Redesigning a nanobody against an SDR family oxidoreductase

The target was an SDR family oxidoreductase from Actinomycetota: MILQNRFAGKVCIVTGAESGIGNATATRFAEEGAIVFGLGLDQTQGLSWQEDQQEKKRKVTFLKVDVSNQSEVKEAIEQIVKGQNRIDVLVNNAGVFDYHKIEDLTEDTWDRVMAVNVKSMYLTSKYCIPAMRPNGGAIINIASVHAFATMDSVPVYAASKGAVVALSRQMAIDYIQDGIRVNSVVVGGVNTAMSHKHASSLGKTLDELGFVQDPRVLGRTADPAEIAAGITYLASDDASFVVGSAFLIDGGLTANL

The starting nanobody, numbered sequentially along the chain like the target, was: DVQLQESGGGSVQAGGSLTLSCTASGLTFDIPMHGWYRQAPGKERELIATISNDGSTSYKDSVQGRFIITRDNTGDNTKSTVTLQMNRLKPEDTAVYYCNTIEEFYFLQTWGQGTRVTVSS

Predicted starting complex, target first:
């Protein structure tokens, strides 16, 4: 399918834009004609991405921003508004992962995860929404299947992604009359306990180890582009009736019991 | 597939230092969380140091101030090197040391084969 210029003249902000889902999403907006601002911590990777996109004649700017820092977020958003006079799309993708049982989890790690994964969405939205009101727009908040179905040893991460879903639902009803649609994207995948390569290294099949890939799920990781396709759909005018959704992109993982 | 290779183990006198290295290859698109674990003879494997996807670190009390985890992601995002600098080593640090990765959205853990550290009195 050829999707062209859905975002021509639109101003799009993506956090965590220097890698992964954020990078694929920011790149997809730029491919479809947007003026894109990528926010992130890794200036080297971010400026490399900016240069690559500008060589393709795309309107891309990377800004080094710790999204958990109010003054940095405020300054970056004000700079964008001064130059563009509008914001049409905000993608809150920046996130921090942690893997500790709750009794091993430090308070500093707890606070850092909650600040980056949850407070950042409040901070970016606080400063973006006034610039979004005149024309409306879309906010997409990246959550995780761990908001709904989880695994061992991710208490702060799971809590943070649950908070993202709850915050997204509240913002959706608060800003619907401003023409600003707010949705979360619930990312997940894989239902494979062991790869065939690992099983072969033990001299066994996956069946012999008690791991069988469930045929009712895709059973793989997604390409970042597969997630970006869903994010850009939600940001587009084609999603005009999608408001307050926890939009699941997980290869069937949580649909399967 | 992600592959992990530990190196840098060996024998050292108490009070000495060693640097362990873990080379990750086959990484997909996101920077994962890395951990160092150790398993002493007759004991359970324990997590001793982590470095998150944003560079934040955490340490078990028994190694805090003596061990330093770092990550080098310069260049290609499909590879990284994670280092554990172990200083002021004690006989009780004798163990097999393992590194792992955990990716944020897919929760796959990958483990290395381990590298042996022996600290003599």
């Amino acid at each position: 399918m050829i999707l062209q210029n859905r975002f021509a003249g639109k101003v799009c902000i993506v956090t965590g834009a220097e890698s992964g889902i954020g990078n694929a999403t920011a790149t997809r907006f730029a491919e479809e004609g947007a003026i894109v601002f990528g926010l992130g911590l890794d200036q080297t990777q971010g400026l490399s991405w900016q240069e690559d996109q500008q060589e393709k004649k795309r309107k891309v700017t990377f800004l080094k921003v710790d999204v958990s820092n109010q003054s940095e977020v405020k300054e970056a958003i004000e700079q964008i508004v001064k130059g563009q006079n509008r914001i049409d799309v905000l993608v809150n993708n920046a996130g921090v992962f942690d893997y500790h049982k709750i009794e091993d989890l430090t308070e500093d790690t707890w606070d850092r995860v909650m600040a980056v994964n949850v407070k950042s969405m409040y901070l970016t939205s606080k400063y973006c929404i006034p610039a979004m009101r005149p024309n409306g727009g879309a906010i997409i908040n990246i959550a995780s299947v761990h908001a709904f179905a989880t695994m061992d040893s991710v208490p702060v991460y799971a809590a943070s992604k649950g908070a993202v879903v709850a915050l997204s639902r509240q913002m959706a009803i608060d800003y619907i009359q401003d023409g600003i649609r707010v949705n979360s994207v619930v990312v997940g995948g894989v239902n494979t306990a062991m790869s065939h390569k690992h099983a072969s290294s033990l001299g066994k099949t996956l069946d012999e180890l008690g791991f069988v890939q469930d045929p009712r799920v895709l059973g793989r990781t997604a390409d970042p582009a597969e997630i970006a396709a869903g994010i850009t759909y939600l940001a587009s005018d084609d999603a005009s009736f999608v408001v307050g959704s926890a939009f699941l992109i997980d290869g069937g993982l949580t649909a399967n019991l | 597939d992600v592959q992990l290779q530990e190196s840098g183990g060996g024998s050292v006198q108490a009070g000495g230092s060693l640097t362990l290295s873990c080379t990750a290859s086959g990484l997909t698109f996101d920077i994962p969380m890395h951990g160092w674990y150790r398993q002493a003879p007759g004991k359970e494997r324990e997590l001793i140091a982590t470095i998150s996807n944003d560079g934040s670190t955490s340490y078990k009390d028994s190694v805090q101030g003596r061990f330093i985890i770092t990550r080098d992601n310069t260049g290609d995002n499909t590879k990284s090197t994670v280092t554990l600098q172990m200083n002021r080593l004690k006989p009780e640090d004798t163990a097999v040391y393992y590194c792992n990765t955990i990716e944020e959205f897919y929760f796959l853990q990958t483990w290395g084969q381990g590298t042996r550290v022996t600290v003599s009195s």

All structures and binding effects described here were computed, and none was measured.

The first design combined F29Y/M33Q/S52A/F105D, and its predicted effect was strongly negative. In the starting nanobody, Phe29 in CDR1 lay against the target's Gly20 and Pro224, and Met33 covered the target's Phe97, Asp98 and Tyr99. Ser52 in CDR2 hydrogen-bonded to the Phe97 backbone, while Phe105 in CDR3 sat among the target's Ile21, Ile142 and Val187. With all three loops altered, no reliable binding arrangement emerged, and the loss could not be traced to any one change.

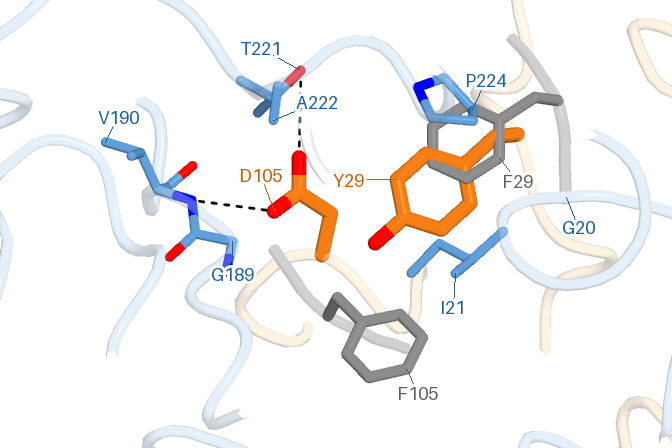
F105D and F29Y near the target's Gly20, Ile21, Val190 and Pro224, with old side chains in gray, new ones in orange and target residues in blue. Throughout, dashed lines are the polar contacts of just the one model drawn; only those that persist from model to model count as bonds in the text.

F29N/E104Y/Y106Q/F107L also had a negative predicted effect. Besides Phe29, it replaced much of CDR3. Glu104 had hydrogen-bonded to the target's Tyr157, Tyr106 had lain along the target's Gly188 to Val190 and bonded to the Ala222 backbone, and Phe107 had nestled among target residues including Phe97, His146 and Met151. The new complex was too uncertain to interpret. Giving up so much aromatic surface along with a polar partner for Tyr157 may have been costly, but the changes were not separated.

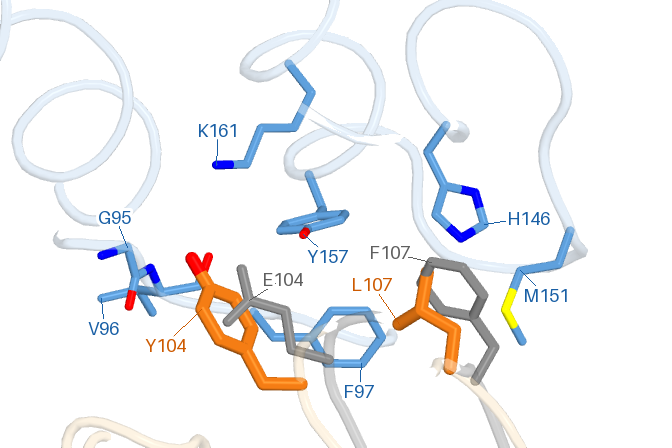
E104Y and F107L, with the target's Phe97, His146, Met151 and Tyr157.

For S58Q, in CDR2, the predicted effect was positive. Serine had only grazed the target's His100, Thr106 and Thr109. Glutamine hydrogen-bonded to these side chains and to the backbone of the target's Asp104 and Thr106, and it rested against His100 and Thr106. Its longer side chain ends in an amide that can both donate and accept hydrogen bonds, which probably suited a polar patch just beyond serine's reach. This design became the baseline.

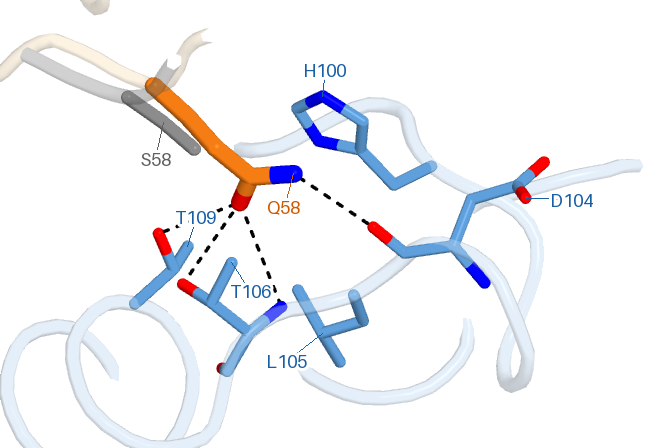
S58Q beside the target's His100, Asp104, Thr106 and Thr109.

D30Q, in CDR1, had a large negative effect on predicted binding. In the baseline, Asp30 made only glancing contact with the target's Gly20 and Ile21, and with glutamine there the nanobody could not be placed with confidence. Such light contacts did not explain so large a loss.

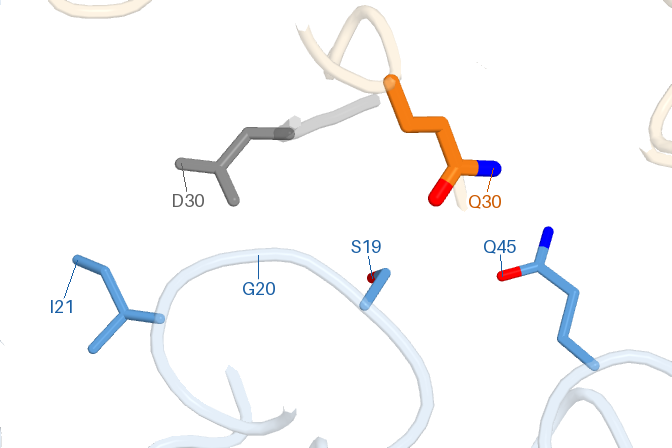
D30Q near the target's Ser19, Gly20, Ile21 and Gln45.

Tried alone, F105D had an essentially neutral predicted effect. The phenylalanine had touched the target's Ile21, Ile142 and Val187 and made a backbone hydrogen bond with Gly189. Aspartate instead lay against the target's Val190 and Thr221 as the nanobody shifted. The binder's Leu108 gained contact with the target's His196, while its Ile102 left Phe97 and its Tyr106 left Ala222. The ring at 105 therefore seemed dispensable, perhaps because the loop could settle in another way. The baseline kept Phe105.

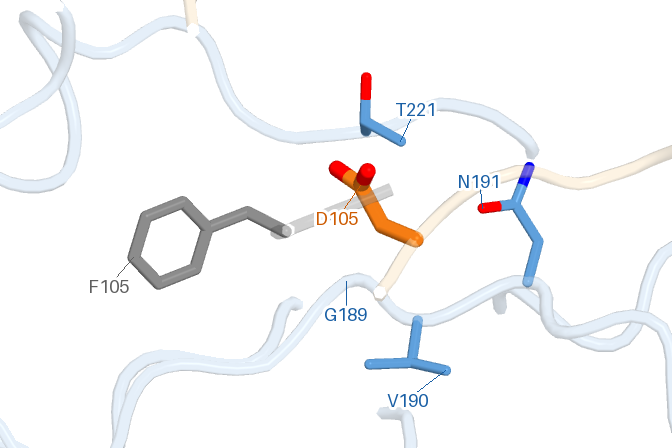
F105D with the target's Gly189, Val190, Asn191 and Thr221, the old binder laid onto the new pose.

With M33N, the predicted effect was sharply negative. Methionine had stretched across the target's Phe97, Asp98 and Tyr99, and the asparagine version gave no dependable model of the complex. Asparagine is both shorter and more polar, so it may have failed to cover the aromatic rings while also falling short of a hydrogen-bonding partner.

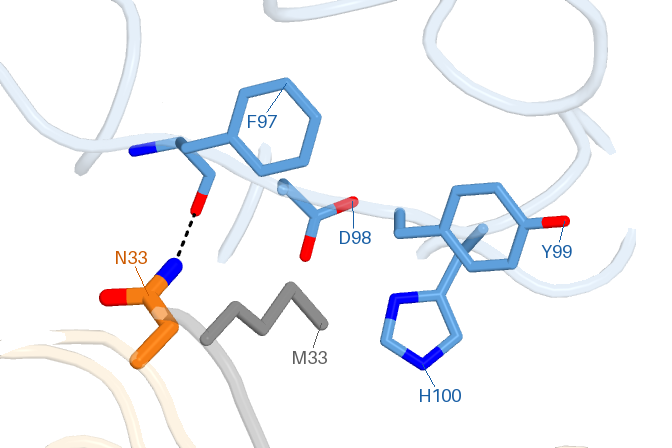
M33N next to the target's Phe97, Asp98, Tyr99 and His100.

The change S52I came out negative in the prediction. Ser52 had hydrogen-bonded to the backbone of the target's Phe97, whereas isoleucine, which has no hydroxyl, leaned on the target's Val96. The nanobody moved, its Asn53 also lost its bond to Phe97, and its Tyr106 came away from the target's Ala222. A new contact between the binder's Leu108 and the target's Ser195 did not make up for this. A side chain that branches close to the backbone may have been awkward in this spot.

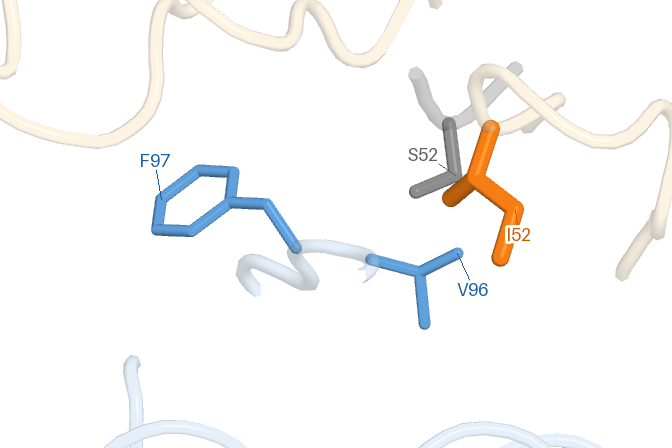
S52I against the target's Val96 and Phe97.

On its own, F29Y had a negative predicted effect. Phe29 had rested on the target's Pro224, but tyrosine only brushed the target's Asn191, Thr192 and Ala193. As the nanobody shifted, its Ser52 and Asn53 lost their hydrogen bonds to the target backbone at Gly95 and Phe97. The added hydroxyl apparently brought nothing useful, and a small change in CDR1 was felt as far away as CDR2.

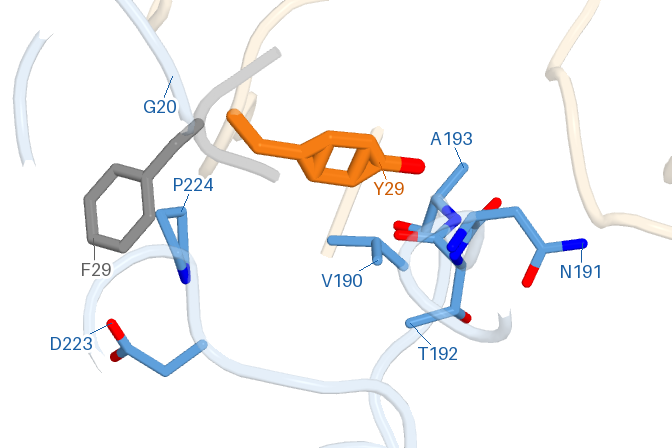
F29Y with the target's Gly20, Asn191, Thr192, Ala193 and Pro224.

The predicted effect of F29Y/M33Q/Q58D/F105D was heavily negative. No trustworthy arrangement was found, so only the old contacts were known: the binder's Phe29 on Pro224, Met33 on Phe97 to Tyr99, Phe105 by Ile21 and Val187, and Gln58 in its polar patch. Aspartate is shorter than glutamine, normally cannot donate a side-chain hydrogen bond, and would bring a negative charge near the target's Asp104. That could have contributed, although F29Y was already unfavorable alone.

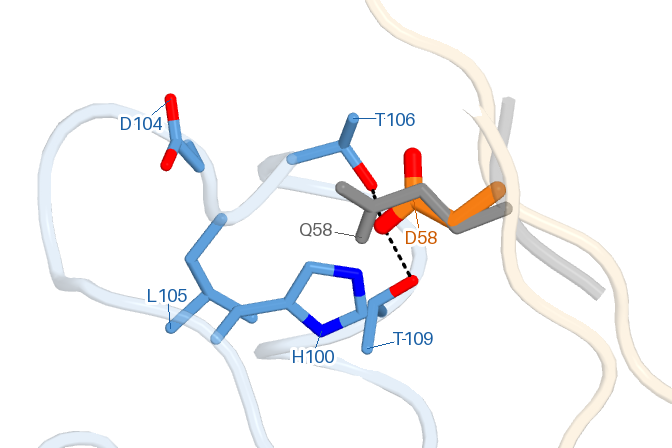
Q58D near the target's His100, Asp104, Thr106 and Thr109.

T110V, in CDR3, was negative for predicted binding. Threonine had no lasting contact with the target, while the similarly shaped but nonpolar valine touched the target's His198. In the shifted complex, the binder's Pro32, Glu104 and Phe105 picked up contacts with Phe97, His146 and Gly188, respectively. However, its Phe29 left the target's Pro224, and its Asn53 lost its bonds to the Gly95 and Phe97 backbone. The contacts given up seem to have mattered more than those gained.

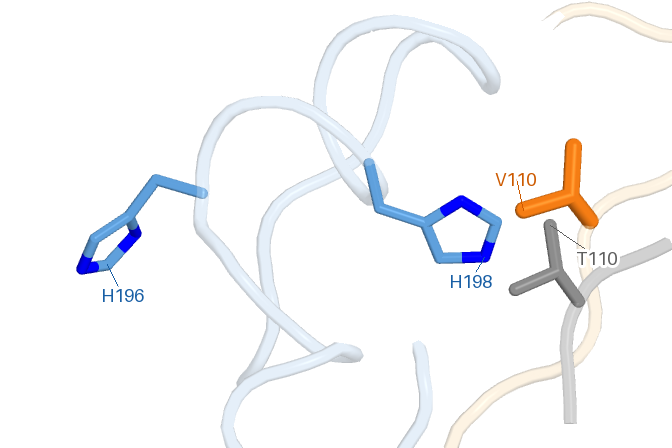
T110V beside the target's His196 and His198.

The combination F29Y/M33Q/S52A/Q58S had a negative predicted effect. This time Tyr29 stayed on the target's Pro224 and formed a backbone hydrogen bond with Gly20. Gln33 touched the target's Asp98 and bonded to the Tyr99 backbone. Ala52 could not make serine's bond to Phe97, the return to Ser58 gave up glutamine's polar network, and the binder's Tyr106 lost touch with the target's Gly189. Undoing the favorable change at 58 plausibly accounted for part of the decline, but the share of each change was unknown.

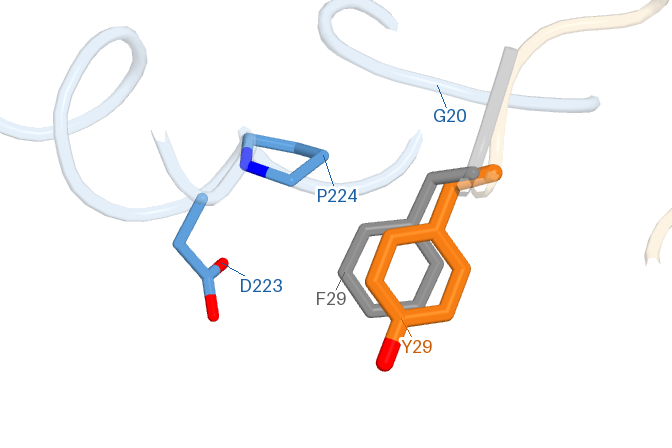
F29Y with the target's Gly20, Asp223 and Pro224.

For N53R, in CDR2, the predicted effect was large and negative. Asn53 had hydrogen-bonded to the backbone of the target's Gly95 and Phe97, and the arginine version could not be reliably positioned. Arginine can donate hydrogen bonds, but it is far longer and charged, and it probably did not fit where a compact amide had met the target's main chain.

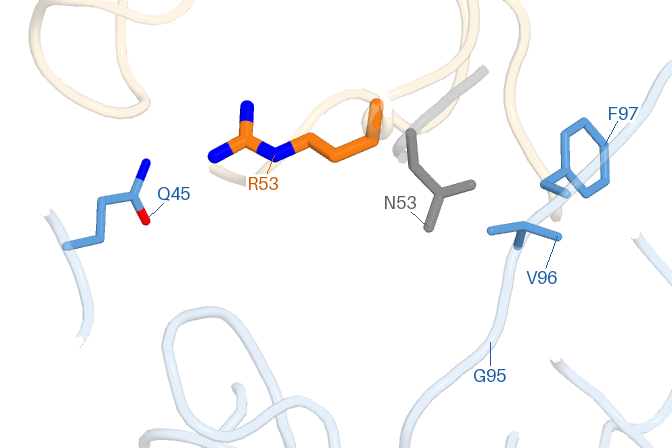
N53R near the target's Gln45, Gly95, Val96 and Phe97.

N53L likewise had a strongly negative predicted effect, and again no convincing complex formed. Leucine is close to asparagine in size, but its side chain cannot hydrogen-bond to the target's Gly95 or Phe97. Together, the two replacements suggested that position 53 needed both a short reach and a polar tip.

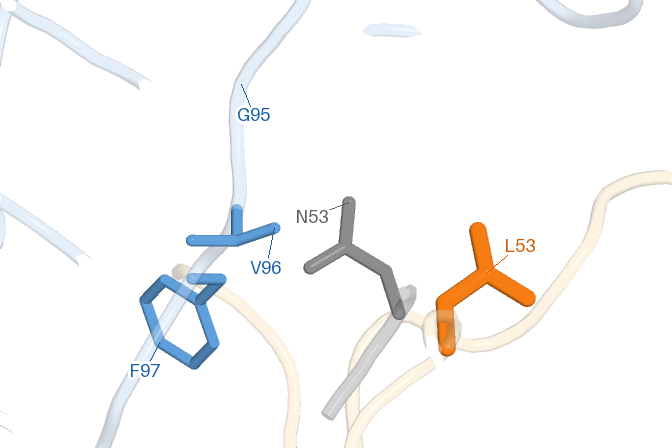
N53L by the target's Gly95, Val96 and Phe97.

Prediction gave D30L a negative effect. Where aspartate had skimmed the target's Gly20 and Ile21, leucine skimmed Ser19, so it found little to bury its nonpolar surface against. The nanobody shifted and gained the same Pro32, Glu104 and Phe105 contacts seen with T110V. Meanwhile its Asn53 lost the bond to the target's Phe97, its Phe105 left Ile21, and its Tyr106 left Gly189. The cost probably came from this rearrangement more than from contacts at position 30 itself.

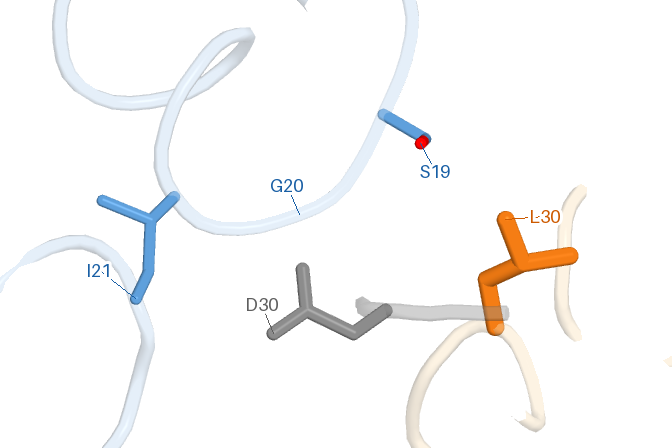
D30L next to the target's Ser19, Gly20 and Ile21.

L108F, in CDR3, was about neutral in its predicted effect. Leucine had been at the fringe of the target's Val190 and Thr192, and the larger phenylalanine reached the target's Phe211. Aromatic rings often pair well, but this contact brought no clear benefit, and the baseline kept Leu108.

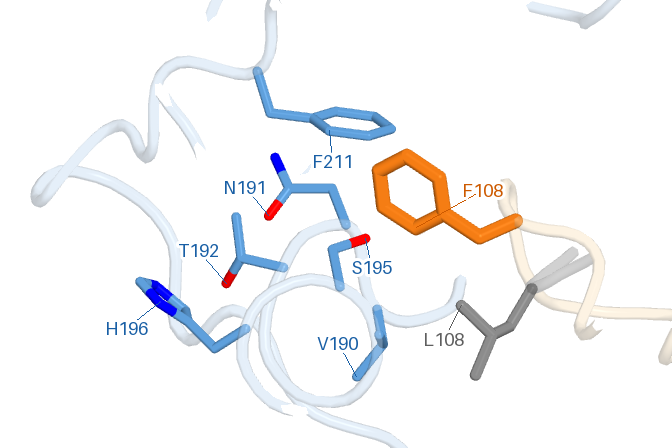
L108F with the target's Val190, Thr192, His196 and Phe211.

When M33Q was made alone, the predicted effect was positive. Like methionine, glutamine lay against the target's Phe97 and Tyr99, and although it no longer rested on Asp98, it added a hydrogen bond to the Tyr99 backbone. The binder's Phe107 also gained contact with the target's Val154. Asparagine carries the same amide on a shorter stem and had fared badly, so length was probably what let glutamine both cover the rings and reach the backbone. The earlier combinations had hidden this benefit. M33Q joined S58Q in the baseline.

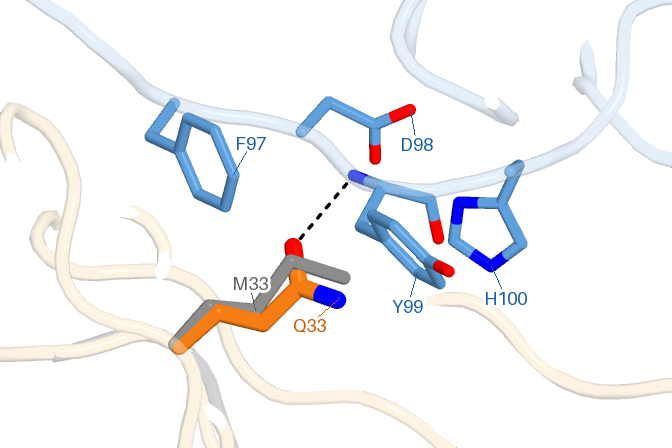
M33Q against the target's Phe97, Asp98, Tyr99 and His100.

D30W/S52M/S56W/F105D had a positive predicted effect and became the new baseline. Unlike the loosely placed Asp30, Trp30 lay along the target's Val187, Gly188 and Gly189 and hydrogen-bonded to Thr221. Asp105 bonded to the Gly189 backbone and gave up phenylalanine's contacts with Ile21 and Val187, so the smaller residue may have made room for the tryptophan. In CDR2, Met52 exchanged serine's bond to Phe97 for contact with the target's Val96, Arg112 and Val113, perhaps helped by being longer and more flexible than isoleucine. Ser56 had made no consistent contact, but Trp56 spread over the target's Asp108, Thr109 and Arg112 and bonded to Thr109.

The nanobody shifted here too. Its Phe29 gained the target's Ile21 and Ala222, and its Ile31 gained Val96, while its Gln33 and Asn53 lost their contacts with Phe97 and its Tyr106 left Gly188. None of the four changes could be credited individually, and the only one tested alone, F105D, had been neutral.

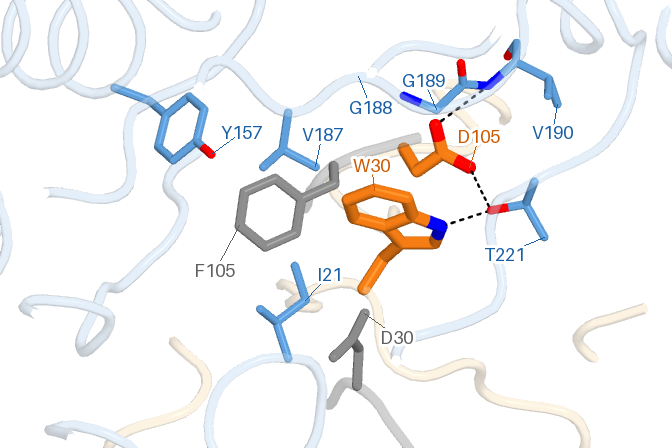
F105D and D30W with the target's Ile21, Val187, Gly188, Gly189 and Thr221.

The best design overall thus carried D30W/M33Q/S52M/S56W/Q58 and Asp105, that is, the four changes just described on top of S58Q/M33Q. Its predicted binding was far better than that of the starting nanobody, though the modelled interface was only moderately confident.

Its sequence was: DVQLQESGGGSVQAGGSLTLSCTASGLTFWIPQHGWYRQAPGKERELIATIMNDGWTQYKDSVQGRFIITRDNTGDNTKSTVTLQMNRLKPEDTAVYYCNTIEEDYFLQTWGQGTRVTVSS

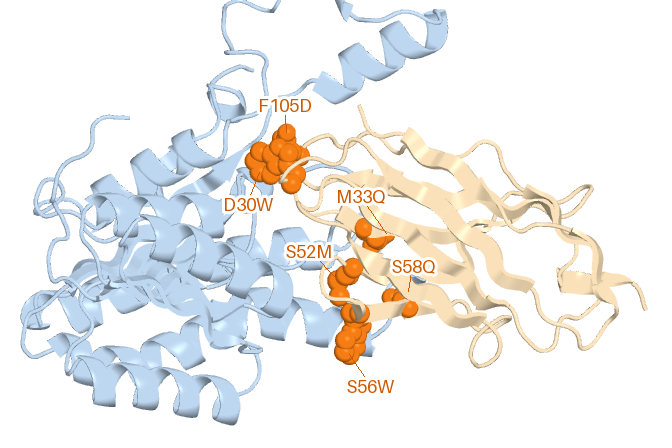
The whole final complex, with the target in pale blue, the binder in pale orange and the side chains that differ from the start as orange spheres.

For this target, the predictions favored a close fit to its stretch from Gly95 to His100, with amides of the right length on the binder: asparagine at 53 for the backbone around Gly95, glutamine at 33 for Tyr99, and glutamine at 58 for the patch around Thr106 and Thr109. They favored phenylalanine at binder position 29, against the target's Pro224. As a group, they also favored tryptophans at 30 and 56, methionine at 52 and aspartate at 105, which engaged the target's Val187 to Gly189 and its helix around Arg112. The binder's Asp54 kept a salt bridge to Arg112, and its Ile102, Glu104, Phe107 and Gln109 held the region around the target's Phe97, Tyr99, Met151 and Tyr157, though none was tested alone.

The predictions disfavored arginine or leucine at binder position 53, asparagine at 33, and, as single changes, tyrosine at 29, glutamine or leucine at 30, isoleucine at 52 and valine at 110. Extra bulk at 108 earned nothing. A new contact was no guarantee of a predicted gain, especially when it came at the cost of CDR2's hydrogen bonds to the target backbone without broad packing in return.